Changing a minibinder against SsrA-binding protein

A phenylalanine on one strand of SsrA-binding protein, our target, marks the site, with a histidine beside it and several arginines and lysines around it. The binder is a three-helix protein of 65 residues.

Target sequence: MNQKKAKLKQKKSKLDQNPSRNERRLRVIADNRKARFDFEIIDTIEAGVVLTGTEIKSIRAGRINIRDAYAQIRNEEMWLQNLHISSWSSAGRLNNHDPIRSRKLLMRRSQILDLATQSAQKGLTLVALKVYIKGHFAKVELALAKGRRRYDKRKVIMQRETDREIARAIRHRQF

Starting binder: MSEEDLSEDALEELEFFERVMEYLAKGQRKEMYELLEEEGEIDEDDPEENELLIQYFIETYKEWQ

Modelled complex:
Amino acid sequence: MNQKKAKLKQKKSKLDQNPSRNERRLRVIADNRKARFDFEIIDTIEAGVVLTGTEIKSIRAGRINIRDAYAQIRNEEMWLQNLHISSWSSAGRLNNHDPIRSRKLLMRRSQILDLATQSAQKGLTLVALKVYIKGHFAKVELALAKGRRRYDKRKVIMQRETDREIARAIRHRQF
Amino acid sequence: MSEEDLSEDALEELEFFERVMEYLAKGQRKEMYELLEEEGEIDEDDPEENELLIQYFIETYKEWQ
């Protein structure tokens, strides 16, 4: 049989491709796995991240840390805090960014107002789950989230006891 | 750490951003929009998304300085 007829990878140069929906897939730069375990995720929403020129270079090189990143609403605008983007070392100090500066997020105004209402009414926080490149844009996925950083032992114990009671009931239903 | 550490795709995206920023610096909003169309970023069926996209570049230009 002819493994030698295995298709020659005719990867075309990029000059010949129009992106299809599948070819514009997300390229994830950072994923906040800690946040996914520390929080109960209620809802997620995508926002654009406004970056400087040196930040655009560093983020595309993967030199970011979103471990403690969260969003806040200030003056009806959404701001991303604690996103660390490393300095771009080939730029001089005057041409570089503050690695931890607050960064404006772009999303629809109706979304900002809705999130403000939910956050205020429900005591929820907005955490950054991932940063990715989508087409030409740096994006962040925000989670409207409820913290569970300290396990509530009573909730875990009660859930386990409930699950055991259901399992016992099933076993004792001998038909 | 230099631009040579970036993939070819990342370098092309940087060049694209620089072109958009240059158009905005010169007040050439029509040329910026035409570039966005060429890159397939404009969806004629979703004008609200197109406005958000244009706002994204305008806000980026403010920070680019």

At the outset, binder helix 3 lies across the target's F137, V50 and L106, while helix 1 meets its I56, K57, R60 and H136. All structures and outcomes here are predictions, and none has been checked at the bench. Each design is made from the best one so far, the parent.

We begin with M1->E, where the binder's methionine rests against target R63 and W88. Following this change, the target is predicted to be bound about as well as by the parent. The glutamate forms a salt bridge with R63 and keeps a backbone hydrogen bond to target S89, but gives up W88, probably an even trade. The parent stays.

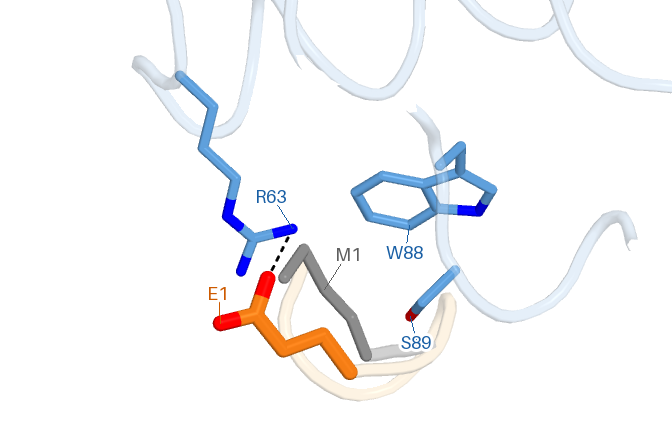
M1->E beside target R63, W88 and S89, with the old side chain gray, the new one orange and target residues blue. These views use one predicted model apiece and draw its polar contacts as dashes; the discussion ignores those that don't recur across predictions.

S2->L replaces a serine that only grazes target W88. With it in place, the modelled binder appears to match the parent, and the change is dropped. Leucine makes no more of W88 than serine does, and binder M1 loses its packing there.

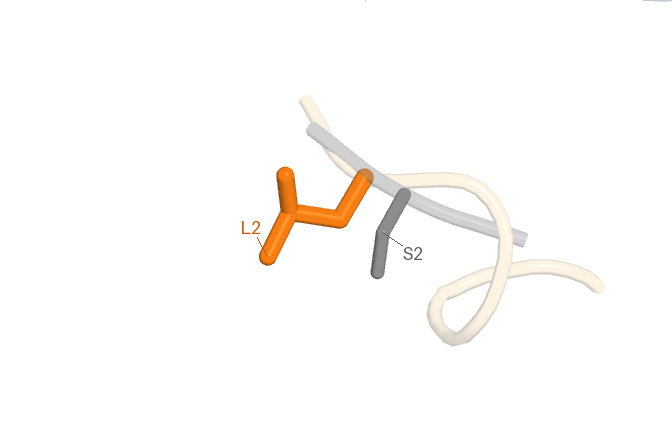
S2->L, with the old binder laid onto the new pose.

D5->I/E48->N removes two acids: D5 brushes target R63, and E48 forms a salt bridge with target R108. As far as predicted binding goes, the pair is neutral and is not kept. The variant cannot be placed reliably on the target, so contacts offer no explanation.

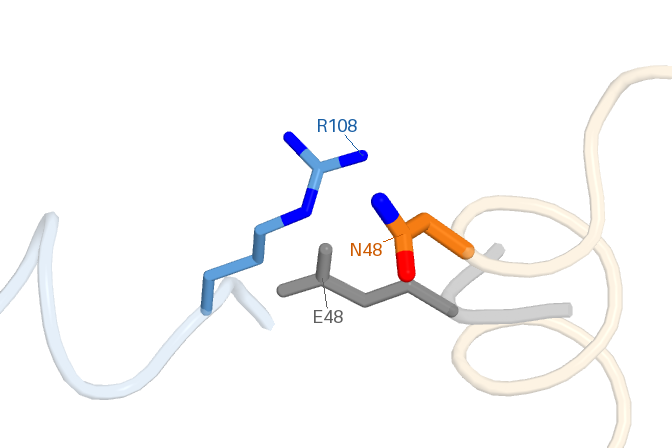
E48->N beside target R108.

In R29->I/E31->D/I42->L/T60->N, only T60 reaches the target, lightly, at V50 and L51. This variant is computed to engage the target about as strongly as the parent, which stays. N60 packs against V50 and hydrogen bonds to the L51 backbone, but binder E39 and Y56 each lose a hydrogen bond, which may cancel the gain.

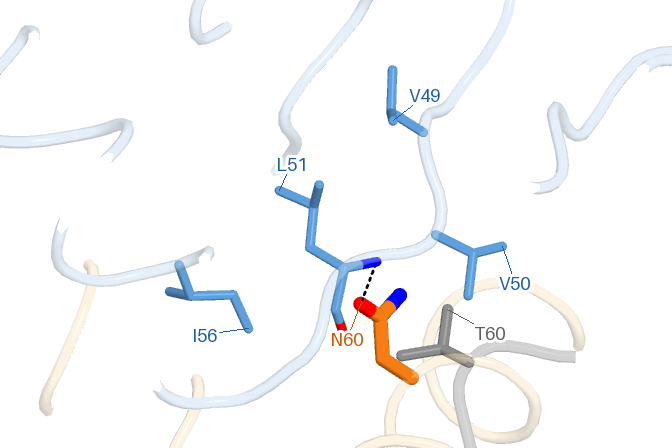
T60->N among target V49, V50, L51 and I56.

Next comes M1->E/Y56->Q/E63->L/W64->Q. M1 lies against target R63 and W88, and Y56 covers target G48, L106 and F137 while bonding to the V49 backbone. E63 pairs with target R101, and W64 sits on target T52, G53 and I56. Following these changes, the target is predicted to be bound better than by the parent, and all four are carried forward.

Q56 keeps the tyrosine's contacts and adds a hydrogen bond to the backbone of target A138. L63 packs against T52 and R101, Q64 bonds to the G53 backbone, and E1 hardly reaches R63. Slim amides plausibly suit this exposed backbone better than bulky rings, though no single change can take the credit.

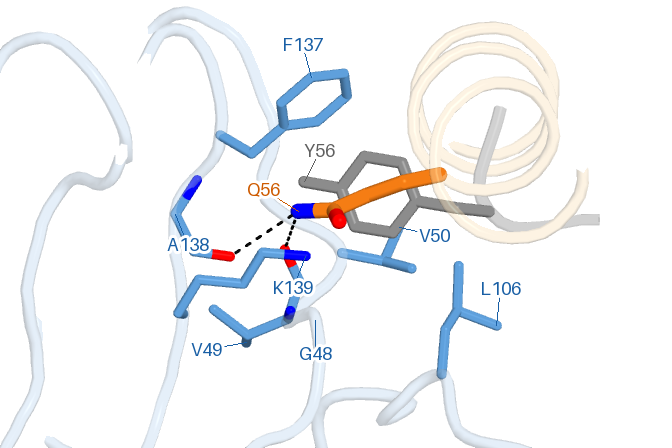
Y56->Q with target G48, V49, L106, F137 and A138.

E49->V/L52->S alters the early part of helix 3, where E49 touches target R21 and L52 rests on target M107 and R108. With these in place, the binder is predicted to fall far short of the parent, and its pose is uncertain. Losing the leucine's nonpolar surface is a likely cause, but the valine could also contribute.

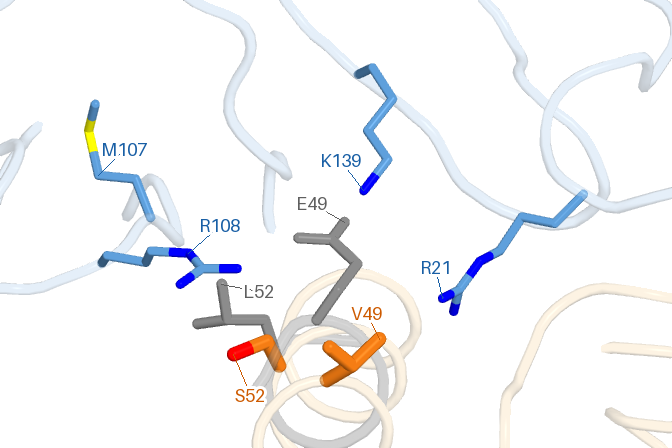
L52->S and E49->V laid onto the earlier pose, near target R21, M107, R108 and K139.

F16->N/E39->K changes two residues that touch target H136, E39 also through a hydrogen bond. For predicted binding, the combination is detrimental. N16 scarcely reaches the histidine, K39 packs against it without the bond, and binder E13 loses its bond to it too. A looser hold on H136 seems the simplest reading.

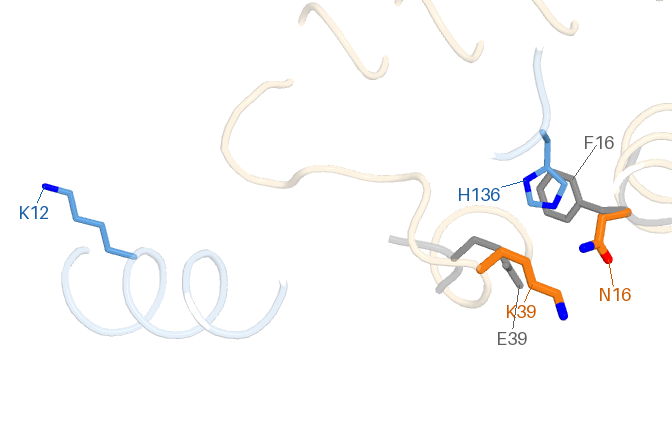
E39->K and F16->N with target K12 and H136.

L63->D replaces the leucine lying on target T52 and R101. This variant is expected to engage the target far less strongly than the parent, and no dependable pose emerges. An acid near an arginine sounds attractive, but aspartate probably cannot supply the leucine's packing, and it is also a poorer helix former.

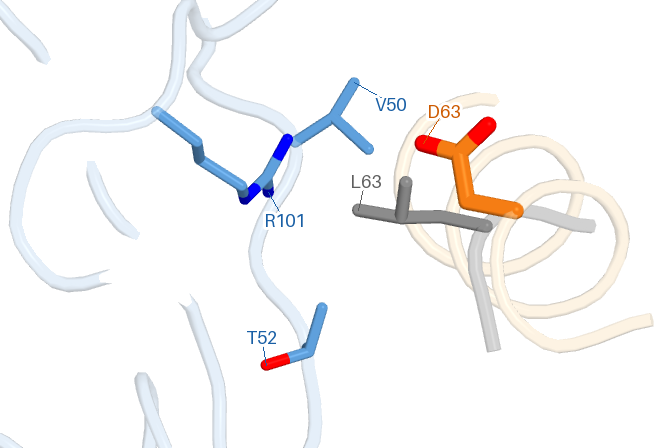
L63->D near target V50, T52 and R101.

Q56->Y/L63->E restores two starting residues, where Q56 bonds to the target backbone at V49 and A138 and L63 covers target T52 and R101. Following this reversal, the target is predicted to be bound worse than by the parent. Tyrosine lacks the A138 bond, glutamate only skims target V50 and R101, and binder T60 loses its bond to the target's L51 backbone. Either change could be responsible.

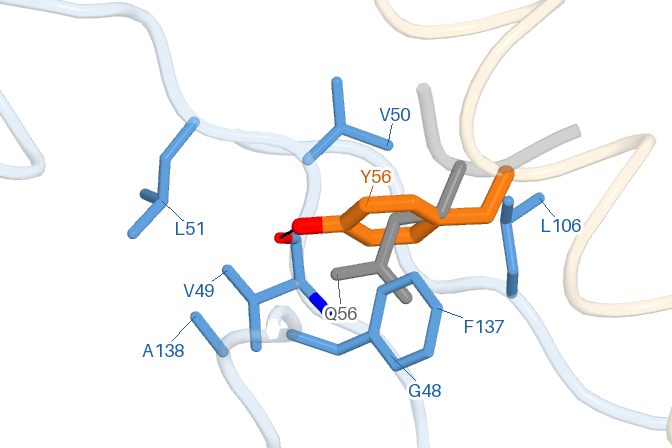
Q56->Y with target V49, L51, L106, F137 and A138.

E38->D/Q56->Y exchanges the same backbone-bonded glutamine, along with a helix 2 residue that has no lasting target contact. With both in place, the modelled binder appears to underperform the parent. Y56 now lies on target V50 and L106 with neither backbone bond. Since D38 also stays off the target, tyrosine is the likelier cause.

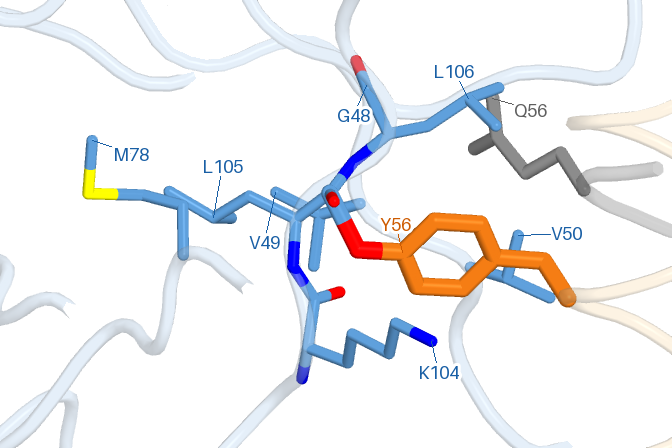
Q56->Y with target G48, V49, V50, K104 and L106.

I42->F/Q56->L puts leucine in that glutamine's place and replaces a loop residue that grazes target R21. As far as computed binding goes, this is neutral, and the parent stays. F42 makes no steady contact, while L56 packs against target G48, L106 and F137. The pose shifts, bringing binder F17 onto F137. The glutamine's hydrogen bonds thus look dispensable, perhaps because new packing compensates.

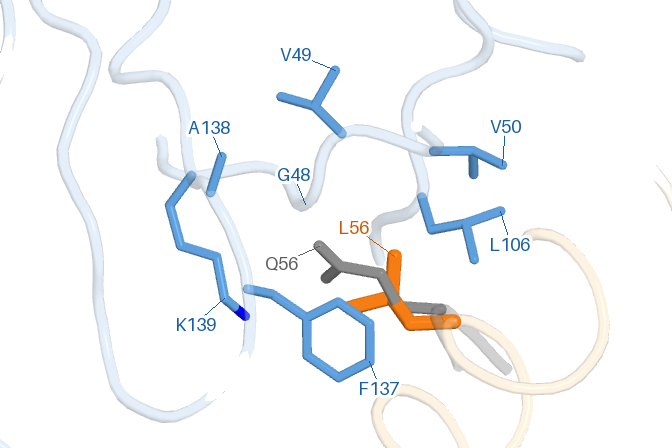
Q56->L with target G48, V49, L106, F137 and A138.

F16->T, on its own, replaces the ring that leans on target H136. The variant is predicted to engage the target less strongly than the parent. Threonine still touches H136 and even hydrogen bonds to it, yet binder E13 loses its own bond there, and binder F17 and E41 lose packing on target G53 and F137. New polar contacts apparently do not repay the loss of the ring.

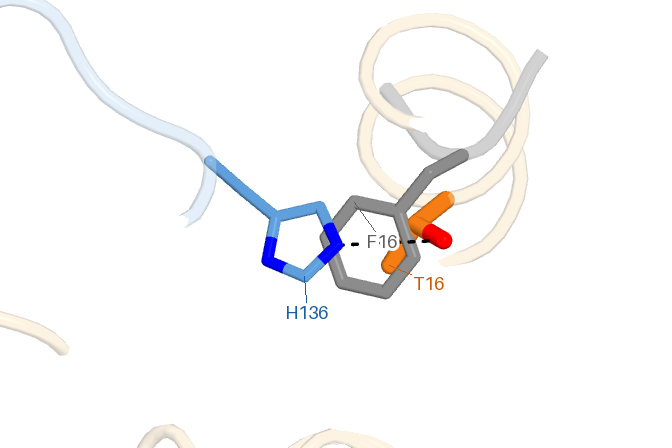
F16->T beside target H136.

E13->F/L36->I/F57->R/E59->D spans all three helices. E13 engages target R60 and H136, F57 packs against target F137 with L36 just in reach of it, and E59 pairs with target K104. Following these changes, the target is expected to be bound worse than by the parent. The pose is too uncertain to assign a cause, though placing arginine's charge against F137 is a reasonable suspect.

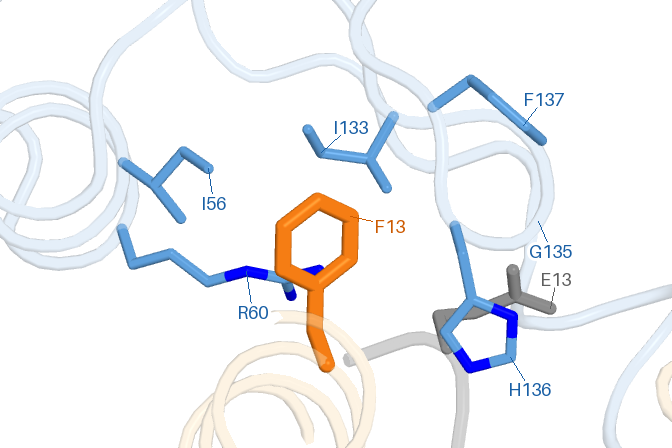
E13->F near target I56, R60, H136 and F137.

A10->D changes a small helix 1 residue that sits against target R60. With it in place, the modelled binder appears to outbind the parent, and this design takes over. D10 keeps the packing and forms salt bridges with target R27 and R60, while binder D5 gains one with target R63. The gain belongs to this single change, most likely because a short acid fits between two arginines.

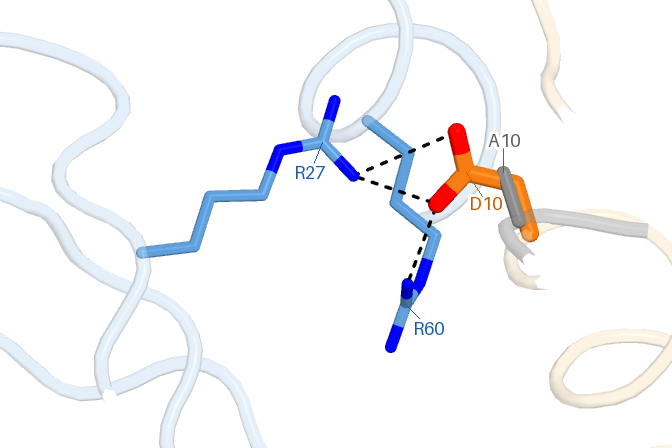
A10->D with target R27 and R60.

D10->E/E13->H lengthens that bridging acid and replaces E13, which touches target R60 and bonds to H136. For predicted binding, the pair is strongly detrimental. E10 keeps the salt bridge to target R27 but loses the one to R60, while H13 still contacts R60 and H136. R60 is left without a salt bridge from either position, which may matter, although the contacts change modestly for so large a drop.

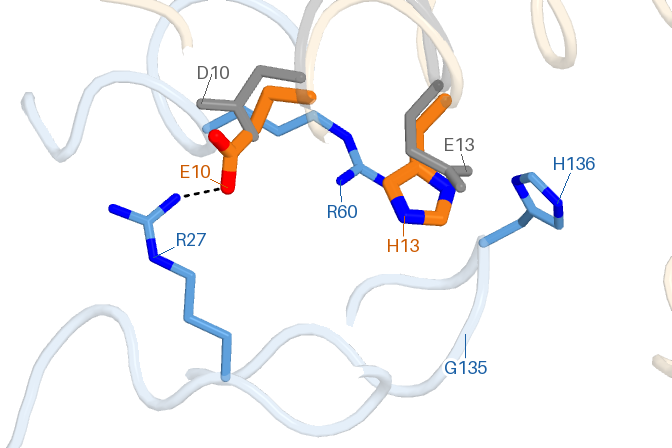
E13->H and D10->E with target R27, R60, G135 and H136, the old binder laid onto the new pose.

In D9->E/E13->F/F16->N/T60->S, D9 grazes target R25, E13 and F16 both meet target H136, and T60 bonds to the target's L51 backbone. The variant is computed to engage the target about as strongly as the parent and is not adopted. E9 makes only glancing contact, and S60 keeps the bond. N16 leaves the interface, but F13 spreads over target I56, R60, H136 and F137, so one ring may be standing in for the other.

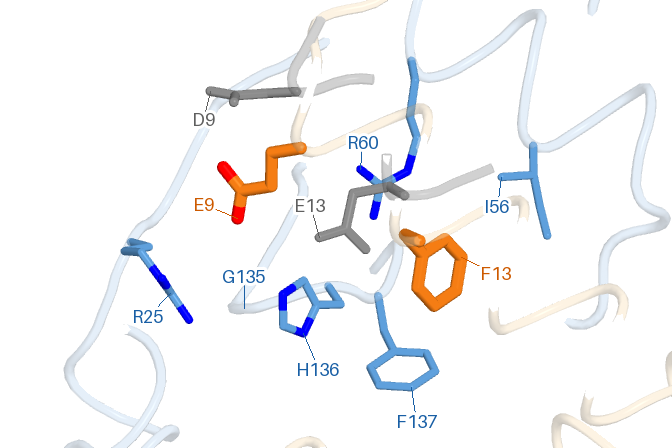
E13->F and D9->E with target R25, I56, R60, H136 and F137.

E41->L/Q55->S replaces a loop glutamate that bonds to target R21, R24 and the H136 backbone and lies against F137, plus a glutamine resting on target L106. Following these changes, the target is predicted to be bound worse than by the parent. L41 retains only packing on H136, and S55 hardly reaches L106. Both the lost polar network and the shorter side chain at 55 could contribute.

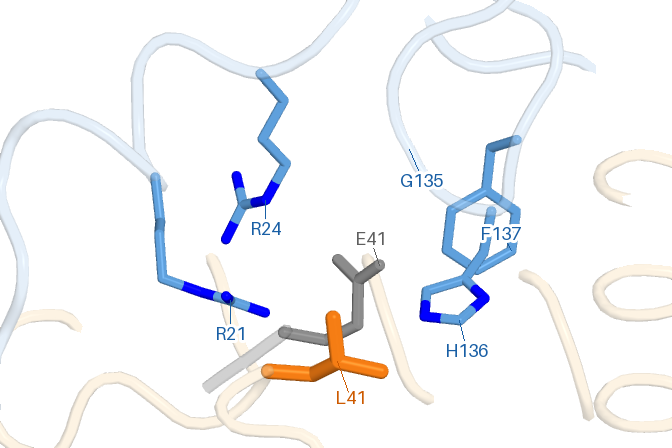
E41->L with target R21, R24, H136 and F137.

L14->F/T60->S changes a leucine lying on target K57 and the threonine bonded to the target's L51 backbone. With these in place, the modelled binder appears to outbind the parent, and both are kept. F14 covers target G53 as well as K57, binder L6 gains contact with K57, and S60 preserves the bond. A flat ring plausibly suits the open surface over a glycine, but its effect is not separated from the serine's.

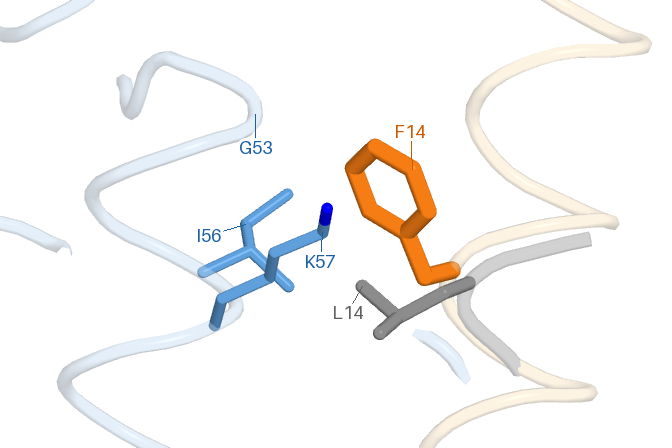
L14->F with target G53, I56 and K57.

That design is the best overall and is predicted to bind far better than the start. It carries M1->E/A10->D/L14->F/Y56->Q/T60->S/E63->L/W64->Q.

Final binder: ESEEDLSEDDLEEFEFFERVMEYLAKGQRKEMYELLEEEGEIDEDDPEENELLIQQFIESYKLQQ

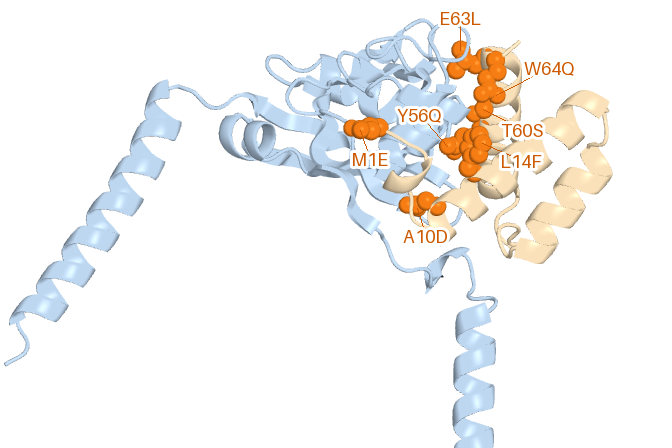
The final complex, with the target pale blue, the binder pale orange and side chains that differ from the start as orange spheres.

For this target, the predictions favor close packing in the middle of the site and acids around its basic rim. On binder helix 3, that means nonpolar L52 against target M107 and R108, L53 and F57 against target F137, and L63 against target T52 and R101. Modest polar side chains, Q56, S60 and Q64, meet the target backbone at V49, L51 and G53, though leucine also seems acceptable at 56. On helix 1, the predictions favor aspartate at 10 between target R27 and R60, rings at 14 and 17 over target G53, and a ring against target H136, from position 16 or possibly 13. Binder E39 and E41 add hydrogen bonds to H136, while E48 and E59 pair with target R108 and K104.

The clearest things to avoid are aspartate at binder position 63 and threonine at 16, each predicted to weaken binding on its own. Tyrosine at 56 is repeatedly disfavored, though always alongside another change. The evidence against serine at 52, arginine at 57, leucine at 41, or glutamate at 10 with histidine at 13 also comes only from combined changes, and deserves more caution.